Redesigning an antibody Fv against the ribosomal silencing factor RsfS

Target, the bacterial ribosomal silencing factor RsfS: MKNVKNTLNSKHMLSTISNLLSEHHAINITTIDVKQTTSFTDFMLICEGTSQRHIEALVDELIKSPLITVRNKSQNKCKDDLWMVVDCLDVVVHIMHKDARHHYQLEKLWEPI
Starting binder, an antibody Fv with heavy chain (H:) and light chain (L:), each numbered sequentially from its first residue: VH: EVQLVQSGPELKKPGASVKVSCKASGYTFTESTINWVRQAPGQGLEWMGWIDPDTGKTTYADDFKGRFVFSLDTSVSTAYLQISSLKAEDTAVYYCERVSGRDNWGQGTLVTVSS VL: DIQVTQSPSSLSASVGDRVTITCITSTDVQFFLNWYQQKPGKVPKLLISGAIILVPGVPSRFSGSGSGTDFTLTISSLQPEDVATYYCLQLKLSGETFGQGTKVEIK

Structure prediction before any mutation:
């Protein structure tokens, strides 16, 4: 039996994730409510790290937090990582270097044409 | 509405040159990188490289270093692909594509190289 | 350049069948992988961005999974309009590579 997603629970998870990322100095945190456009997740959260090490540290904080459920805890730590995706079930987190964020423009996927 | 409108089909002889244009509209031209992609008849897609209109920086796939040159004219929001010393194996449809979260493709330009 | 091996090269299936297409990359590309659909005579259409993100307006029978080196596109219930060639694309900032394509046909 599949649980019907509880919007209040996913907003609490989004706030928890946002606060954690902000506490660890993630830059330009943007959230996108995708409940009306896809059933894959409730929110996309996009932010920047200042360096590869900072991006990796942000990923590690999400994975080690007891308050956050991460679907894929296997680490893809590559020395050239400029974009990491963390599947937190109701929230999918994108942590990007500013160059990757500029290049891929992931946010535009949900903009009106 | 975002549109990428490419120049019309070209028929060329081996050894000639061709310049394909890709005129962008509906967005700020300098905000998105332009990919170039080749598809030979009956074949798969091949990434050729990209050009960043904000910086002018280019990246070419290994097989496209040499005879293939990307350029821009930002005053008319247009990207160009120039192919020199054309060979028969250059016969293909050439696409420009805007790199963004929601991609946009030009309609393609057929370049035919035959004697 | 990063190699991308896509399989199968072609397949035939019945309407309603579950279809899976795989891509394997020569190095870890994290989530830098897109899936495209191309119908004959048409431009490619983005289906899945960042390995797992269903593009708005794409039918929910399409899904993407995987990360790192092993990626899968799934069509949960094949429809007649899904006849096309499907491509994966690794898109690391150092350069991109398309898979060879998978032609999907109806039996």

Every verdict on binding below is a computed estimate of how good the interface looks, and the structures are modelled too; nothing here has been measured.

1. The first step makes two replacements, H:V99A in CDR-H3 and L:I53F in CDR-L2. The interaction between the target and the H:V99A + L:I53F variant is predicted to suffer badly, so the starting design remains the running best. In that design H:V99 lies against the target's H103, while L:I53 nestles among the target's M44, H94 and W110. With both changed, the model settles on no trustworthy arrangement, so there are no new contacts to read. Alanine is smaller than valine and phenylalanine bulkier than isoleucine, so either could plausibly spoil the fit, but the pair cannot be separated.

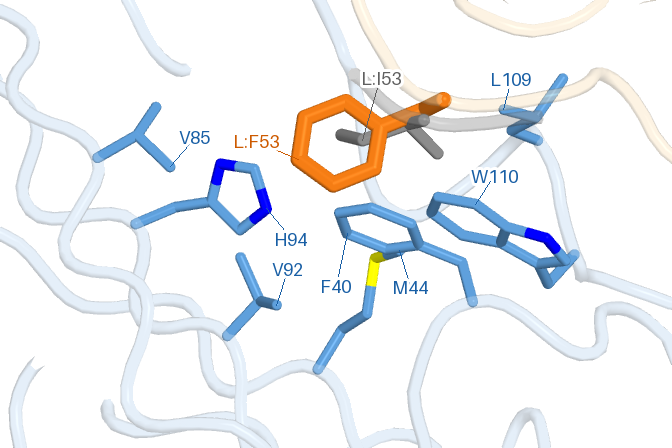
L:I53F, shown with the target's F40, M44, V85, V92, H94, L109 and W110; the old side chain is gray, the new one orange and the target's residues blue. The close-ups each come from a single predicted structure, whose polar contacts are dashed; the description keeps to bonds found in a majority of the models.

2. Next comes a single replacement in CDR-L3, L:L93F. Once L:L93F is made, the interaction with the target is, by prediction, undermined, and the running best is unchanged. The leucine touches the target's L82, A100, H103 and Y104, and its backbone hydrogen-bonds to Y104. The phenylalanine keeps that hydrogen bond and the contacts with L82 and H103, and adds D99, but no longer rests against A100 or Y104. The likely reason is shape: a rigid aromatic ring is harder to fit among these residues than leucine's smaller side chain.

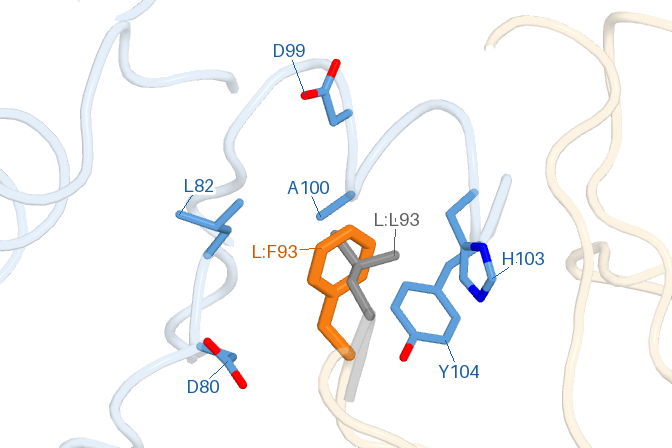
L:L93F, with the target's D80, L82, D99, A100, H103 and Y104.

3. This step replaces an arginine in CDR-H3: H:R98Y. What H:R98Y does to binding, according to the prediction, is weaken it, and the arginine stays. That is not obvious from charge, since H:R98 sits near the target's K108, which is also positive. The tyrosine makes only slight contact with the target's Q105. Elsewhere, the backbone of H:E31 gains a hydrogen bond to H102, while H:S32 loses its hydrogen bond to Q105 and L:Q30 no longer lies against D81. These losses accompany the weaker result, but the contacts do not show why the arginine itself is preferred.

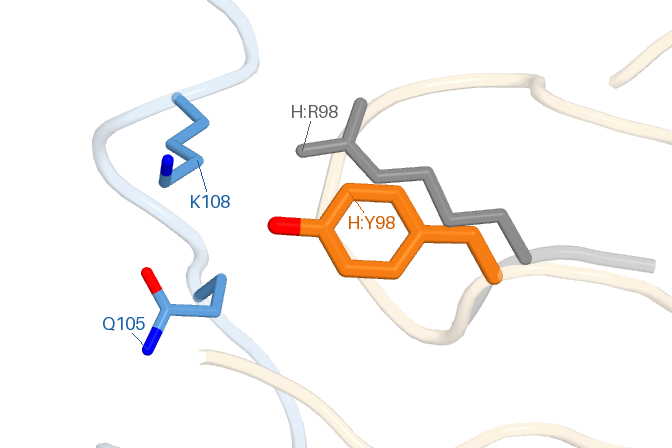
H:R98Y, with the target's Q105 and K108.

4. The same arginine changes again, now with a CDR-L3 residue: H:R98Q + L:E96G. When you put this pair into the binder, predicted affinity for the target falls a long way, and the running best stands. Neither glutamine at H:98 nor glycine at L:96 finds a lasting contact with the target; the original L:E96 had none either. The visible damage is next door, at the target's Q105, which loses its hydrogen bond with H:S32 and its backbone pairing with H:G101. Removing the like charge near K108 again brings no predicted gain, though the two replacements cannot be judged apart.

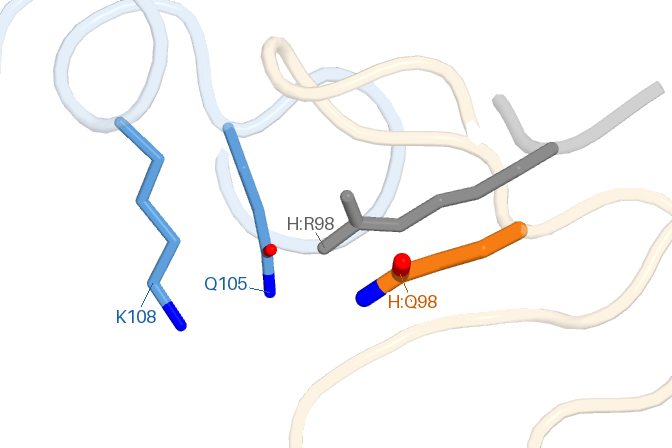
H:R98Q, with the target's Q105 and K108.

5. Here the replacements are H:E31N in CDR-H1 and L:L93I in CDR-L3. What H:E31N + L:L93I produces, where the target is concerned, is weaker predicted binding, and neither is kept. The asparagine retains the backbone hydrogen bond to the target's Q105 but, being uncharged, cannot form the salt bridge that H:E31 makes with K108. The isoleucine keeps its backbone hydrogen bond to Y104 and still meets L82, H103 and Y104, but leaves A100. L:F32 also loses its contact with Y104. The lost charge pair is one plausible cause, but the isoleucine may share the blame.

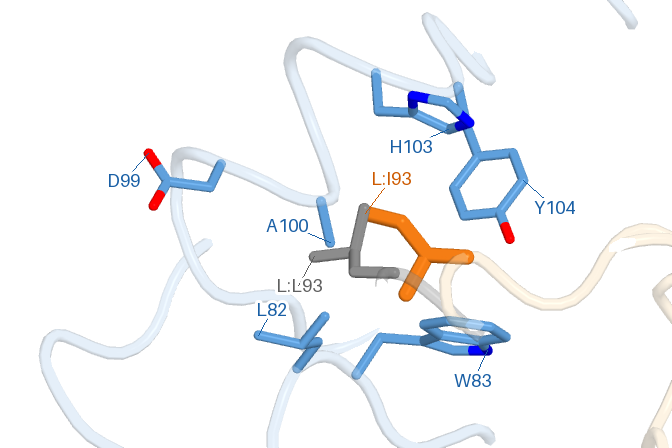
L:L93I, with the target's L82, W83, D99, A100, H103 and Y104.

6. The next two replacements are both in third CDR loops: H:R98L + L:L93V. Against the target, this variant is predicted to perform far worse than the running best, which carries on unchanged. No reliable arrangement emerges, so what the new side chains would touch is unknown. What is at stake is clearer: H:R98 near the target's K108, and L:L93 among L82, A100, H103 and Y104. Valine is shorter than leucine and may fill that second site less well, but the result belongs to the pair.

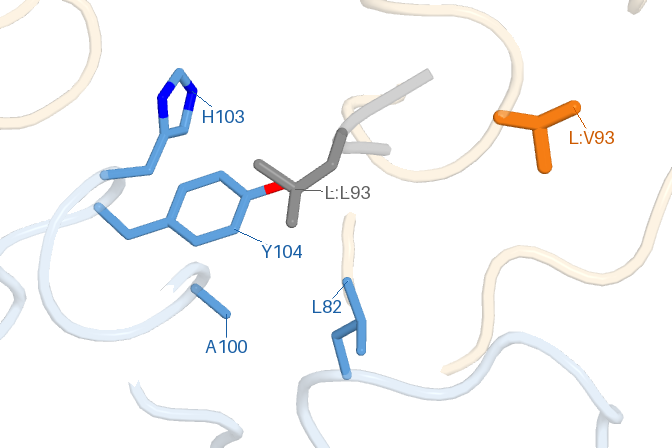
L:L93V laid onto the earlier design's pose, with the target's L82, A100, H103 and Y104.

7. Three replacements arrive together: H:T33S in CDR-H1, L:Q30K in CDR-L1 and L:I53H in CDR-L2. The interaction between the target and this triple variant suffers heavily in the prediction, and none of the three is carried forward. In the running best, H:T33 lies against the target's H103, L:Q30 hydrogen-bonds to D81, and L:I53 sits by M44, H94 and W110. The model gives no dependable placement for the variant. Polar histidine is an unlikely substitute for isoleucine in the largely nonpolar site by W110, but no single change can be held responsible.

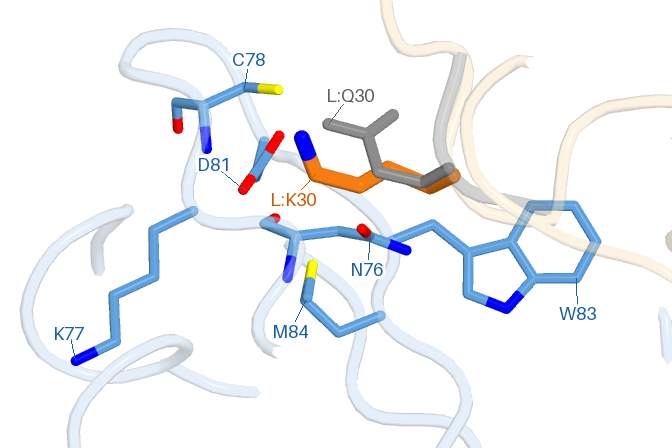
L:Q30K laid onto the earlier design's pose, with the target's N76, K77, C78, D81, W83 and M84.

8. Position L:30 is now replaced alone, by tyrosine: L:Q30Y. Once L:Q30Y is made, the interaction with the target is expected to be weakened, so the glutamine remains. The glutamine both hydrogen-bonds to the target's D81 and rests against it. The tyrosine turns to N76 instead, making the same two kinds of contact there, and H:R102 picks up a hydrogen bond to the backbone of P112. The count of interactions hardly drops, so the partner may matter more; a plausible reason is that the bulkier ring cannot settle beside D81.

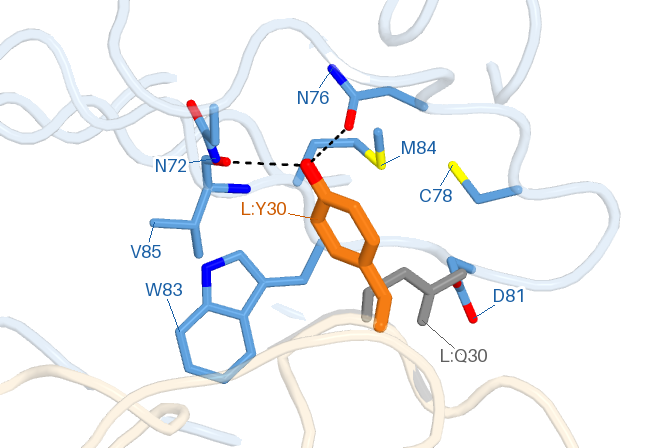
L:Q30Y, with the target's N72, N76, C78, D81, W83, M84 and V85.

9. This step combines H:G101R in CDR-H3, L:S49R in the light-chain framework and L:L93F in CDR-L3. What the three do to predicted binding is weaken it severely, and the running best holds its place. H:G101 pairs backbone to backbone with the target's Y104 and Q105, L:S49 lightly brushes L106 and L109, and L:L93 fills its site around H103. The variant has no credible modelled arrangement. Two large, charged arginines replacing two very small residues could well crowd the interface, though L:L93F is already unfavorable by itself in the predictions.

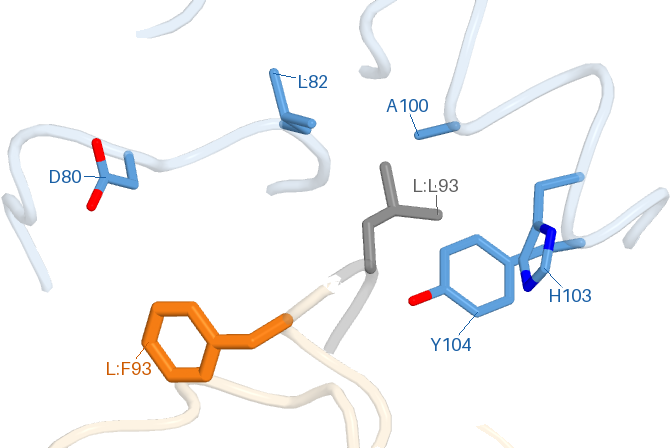
L:L93F laid onto the earlier design's pose, with the target's D80, L82, A100, H103 and Y104.

10. Three more replacements follow: H:V99A and H:S100H in CDR-H3, with L:F31K in CDR-L1. When you put them into the binder, predicted affinity for the target falls sharply, and all three are dropped. The histidine does make contacts, hydrogen-bonding to the backbone of the target's H103 and lying against H103 and Y104. But H:A99 no longer reaches H103, and L:K31 finds nothing lasting in place of V85. H:G101 also loses its backbone pairing with Q105, L:Q30 leaves D81, and L:P56 leaves L109, which L:S49 now touches. The histidine's gains probably do not repay the lost nonpolar contacts.

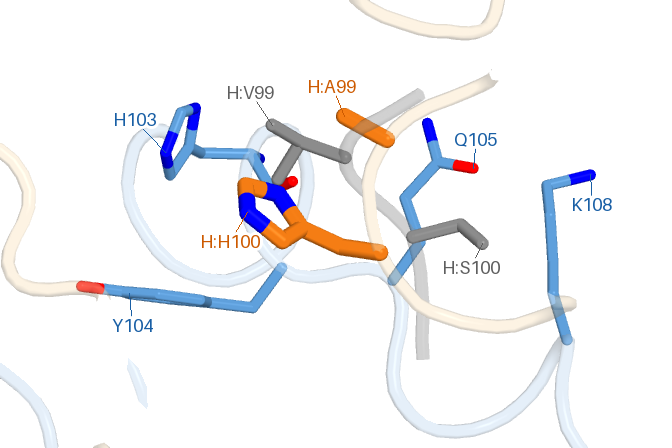
H:V99A and H:S100H, with the target's H103, Y104, Q105 and K108.

11. The two replacements here are H:R102M in CDR-H3 and L:F32K in CDR-L1. What H:R102M + L:F32K produces, where the target is concerned, is tighter predicted binding, and the pair becomes part of the running best. H:R102 only grazed the target's tail end, whereas the methionine rests against L109. L:F32 lay against W83 and Y104; the lysine gives up Y104 but stays on W83, hydrogen-bonds to its backbone and forms a salt bridge with D81. The whole modelled arrangement shifts, with H:T33 now hydrogen-bonding to H103 and L:Q30 moving from D81 to V85. Both new side chains suit their neighbors, nonpolar by leucine and positive by aspartate, but their shares of the gain are unknown.

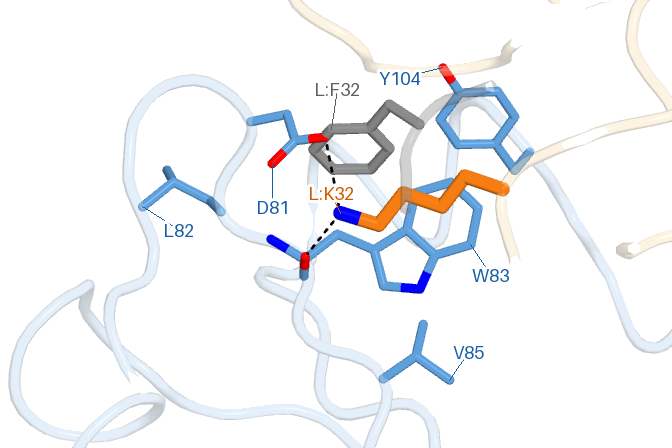
L:F32K, with the target's D81, L82, W83, V85 and Y104.

12. A single CDR-H1 replacement follows: H:S32H. Against the target, the H:S32H variant is predicted to perform about on par with the running best, which therefore stays as it is. The serine barely meets the target's Q105, and the histidine does little more, grazing Q105 and K108. Around it, H:E31 loses its salt bridge with K108, while H:R98 is no longer close to that same lysine. One attraction and one repulsion vanish together, which may be why the balance hardly moves.

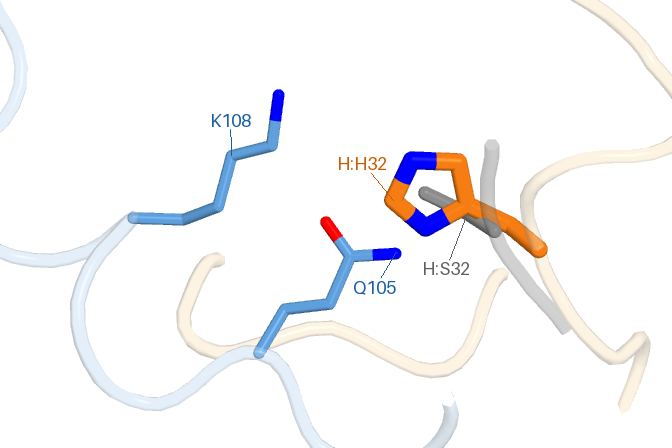
H:S32H, with the target's Q105 and K108.

13. In CDR-L2, the replacement is L:P56G. The interaction between the target and the L:P56G variant benefits, according to the prediction, and the glycine joins the running best. Glycine has no side chain to offer, so the proline's contact with the target's L109 disappears. Neighbors take over: L:L46 now rests against L109, L:S49 hydrogen-bonds to W110, and H:S100 regains contact with Q105. In exchange, L:K92 loses its contact with D81 and its backbone hydrogen bond to Y104. Perhaps the smaller residue leaves the neighbors more room.

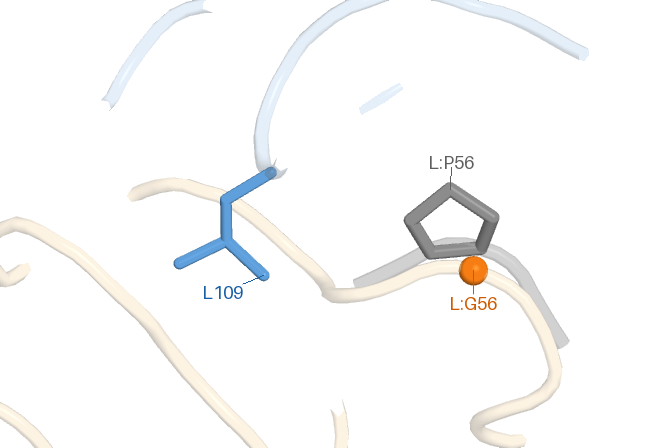
L:P56G, with the target's L109.

14. Three replacements come together: H:S32H, L:F31R and L:G56P, the last restoring the original proline. Once they are made, the interaction with the target is strengthened in the prediction, and all three enter the running best. L:F31 had lain against the target's F40, V85, D87 and V92; the arginine trades this for a salt bridge with D87, despite sitting near the like-charged R71. The proline again covers L109, and the histidine still only grazes Q105. H:D52 gains a hydrogen bond to H102, and H:G101 regains its backbone pairing with Q105, while H:E31 loses its links to H102 and K108. The new charge pair is a likely contributor, not a proven one.

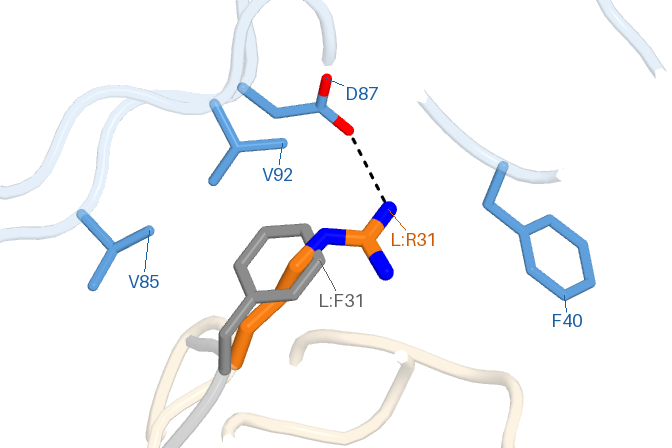
L:F31R, with the target's F40, V85, D87 and V92.

15. The last step returns to CDR-L3 with L:L93M. What L:L93M does to predicted binding is leave it about as it is, so the leucine is retained. The methionine keeps the contacts with the target's D99, A100 and H103, exchanges L82 for Y104, and adds a backbone hydrogen bond to Y104. Methionine is nonpolar, flexible and similar in size to leucine, which probably explains why the site tolerates it.

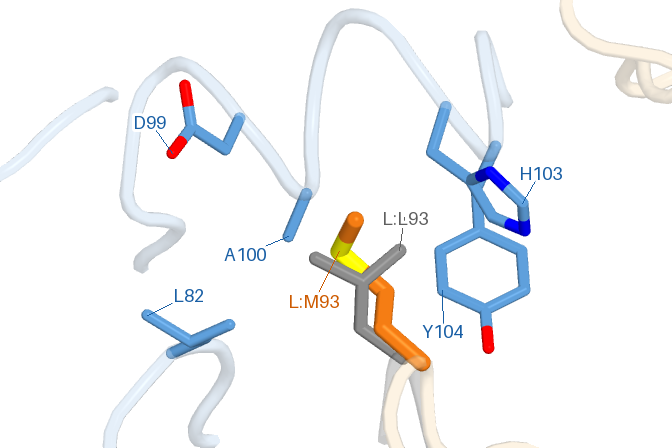
L:L93M, with the target's L82, D99, A100, H103 and Y104.

The best design is therefore the one from step 14. It differs from the start by H:S32H, H:R102M, L:F31R and L:F32K, and is predicted to bind far better than the start.

Final design, heavy and light chains: VH: EVQLVQSGPELKKPGASVKVSCKASGYTFTEHTINWVRQAPGQGLEWMGWIDPDTGKTTYADDFKGRFVFSLDTSVSTAYLQISSLKAEDTAVYYCERVSGMDNWGQGTLVTVSS VL: DIQVTQSPSSLSASVGDRVTITCITSTDVQRKLNWYQQKPGKVPKLLISGAIILVPGVPSRFSGSGSGTDFTLTISSLQPEDVATYYCLQLKLSGETFGQGTKVEIK

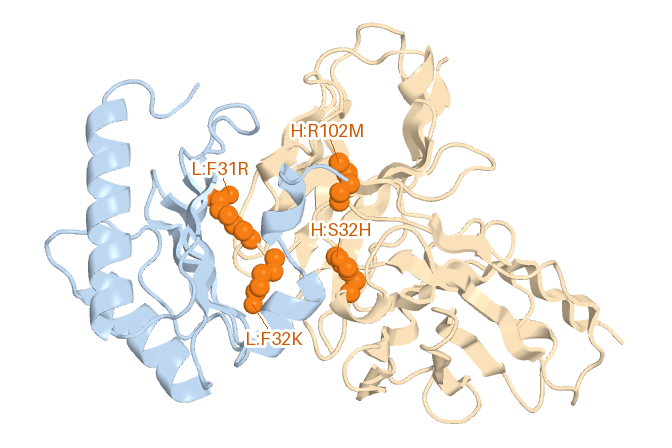
The whole final complex, target pale blue and binder pale orange, with the side chains that differ from the start as orange spheres.

What the predictions favor against this target is a nonpolar core with charged residues placed opposite its aspartates. At the core, L:93 wants a flexible, nonpolar side chain: leucine and methionine do equally well, phenylalanine is worse, and isoleucine and valine appear only in losing combinations. H:99 seems to want valine against H103, since alanine fails in both combinations that include it. L:53 probably wants isoleucine near W110, and H:102 a nonpolar residue such as methionine against L109.

On the light chain's first loop, positive charge pays where it finds an acidic partner: L:R31 with D87, and L:K32 with D80 in the final model. Lysine at L:31 found no such partner in its losing combination. L:30 is best left as glutamine. H:G101 should probably stay small, to keep its backbone pairing with Q105. H:R98 is also worth keeping, though the contacts never explain why. H:32 accepts serine or histidine, and L:56 is unsettled between proline and glycine. The things to avoid are a rigid ring at L:93, bulk at H:101, and charge without a partner.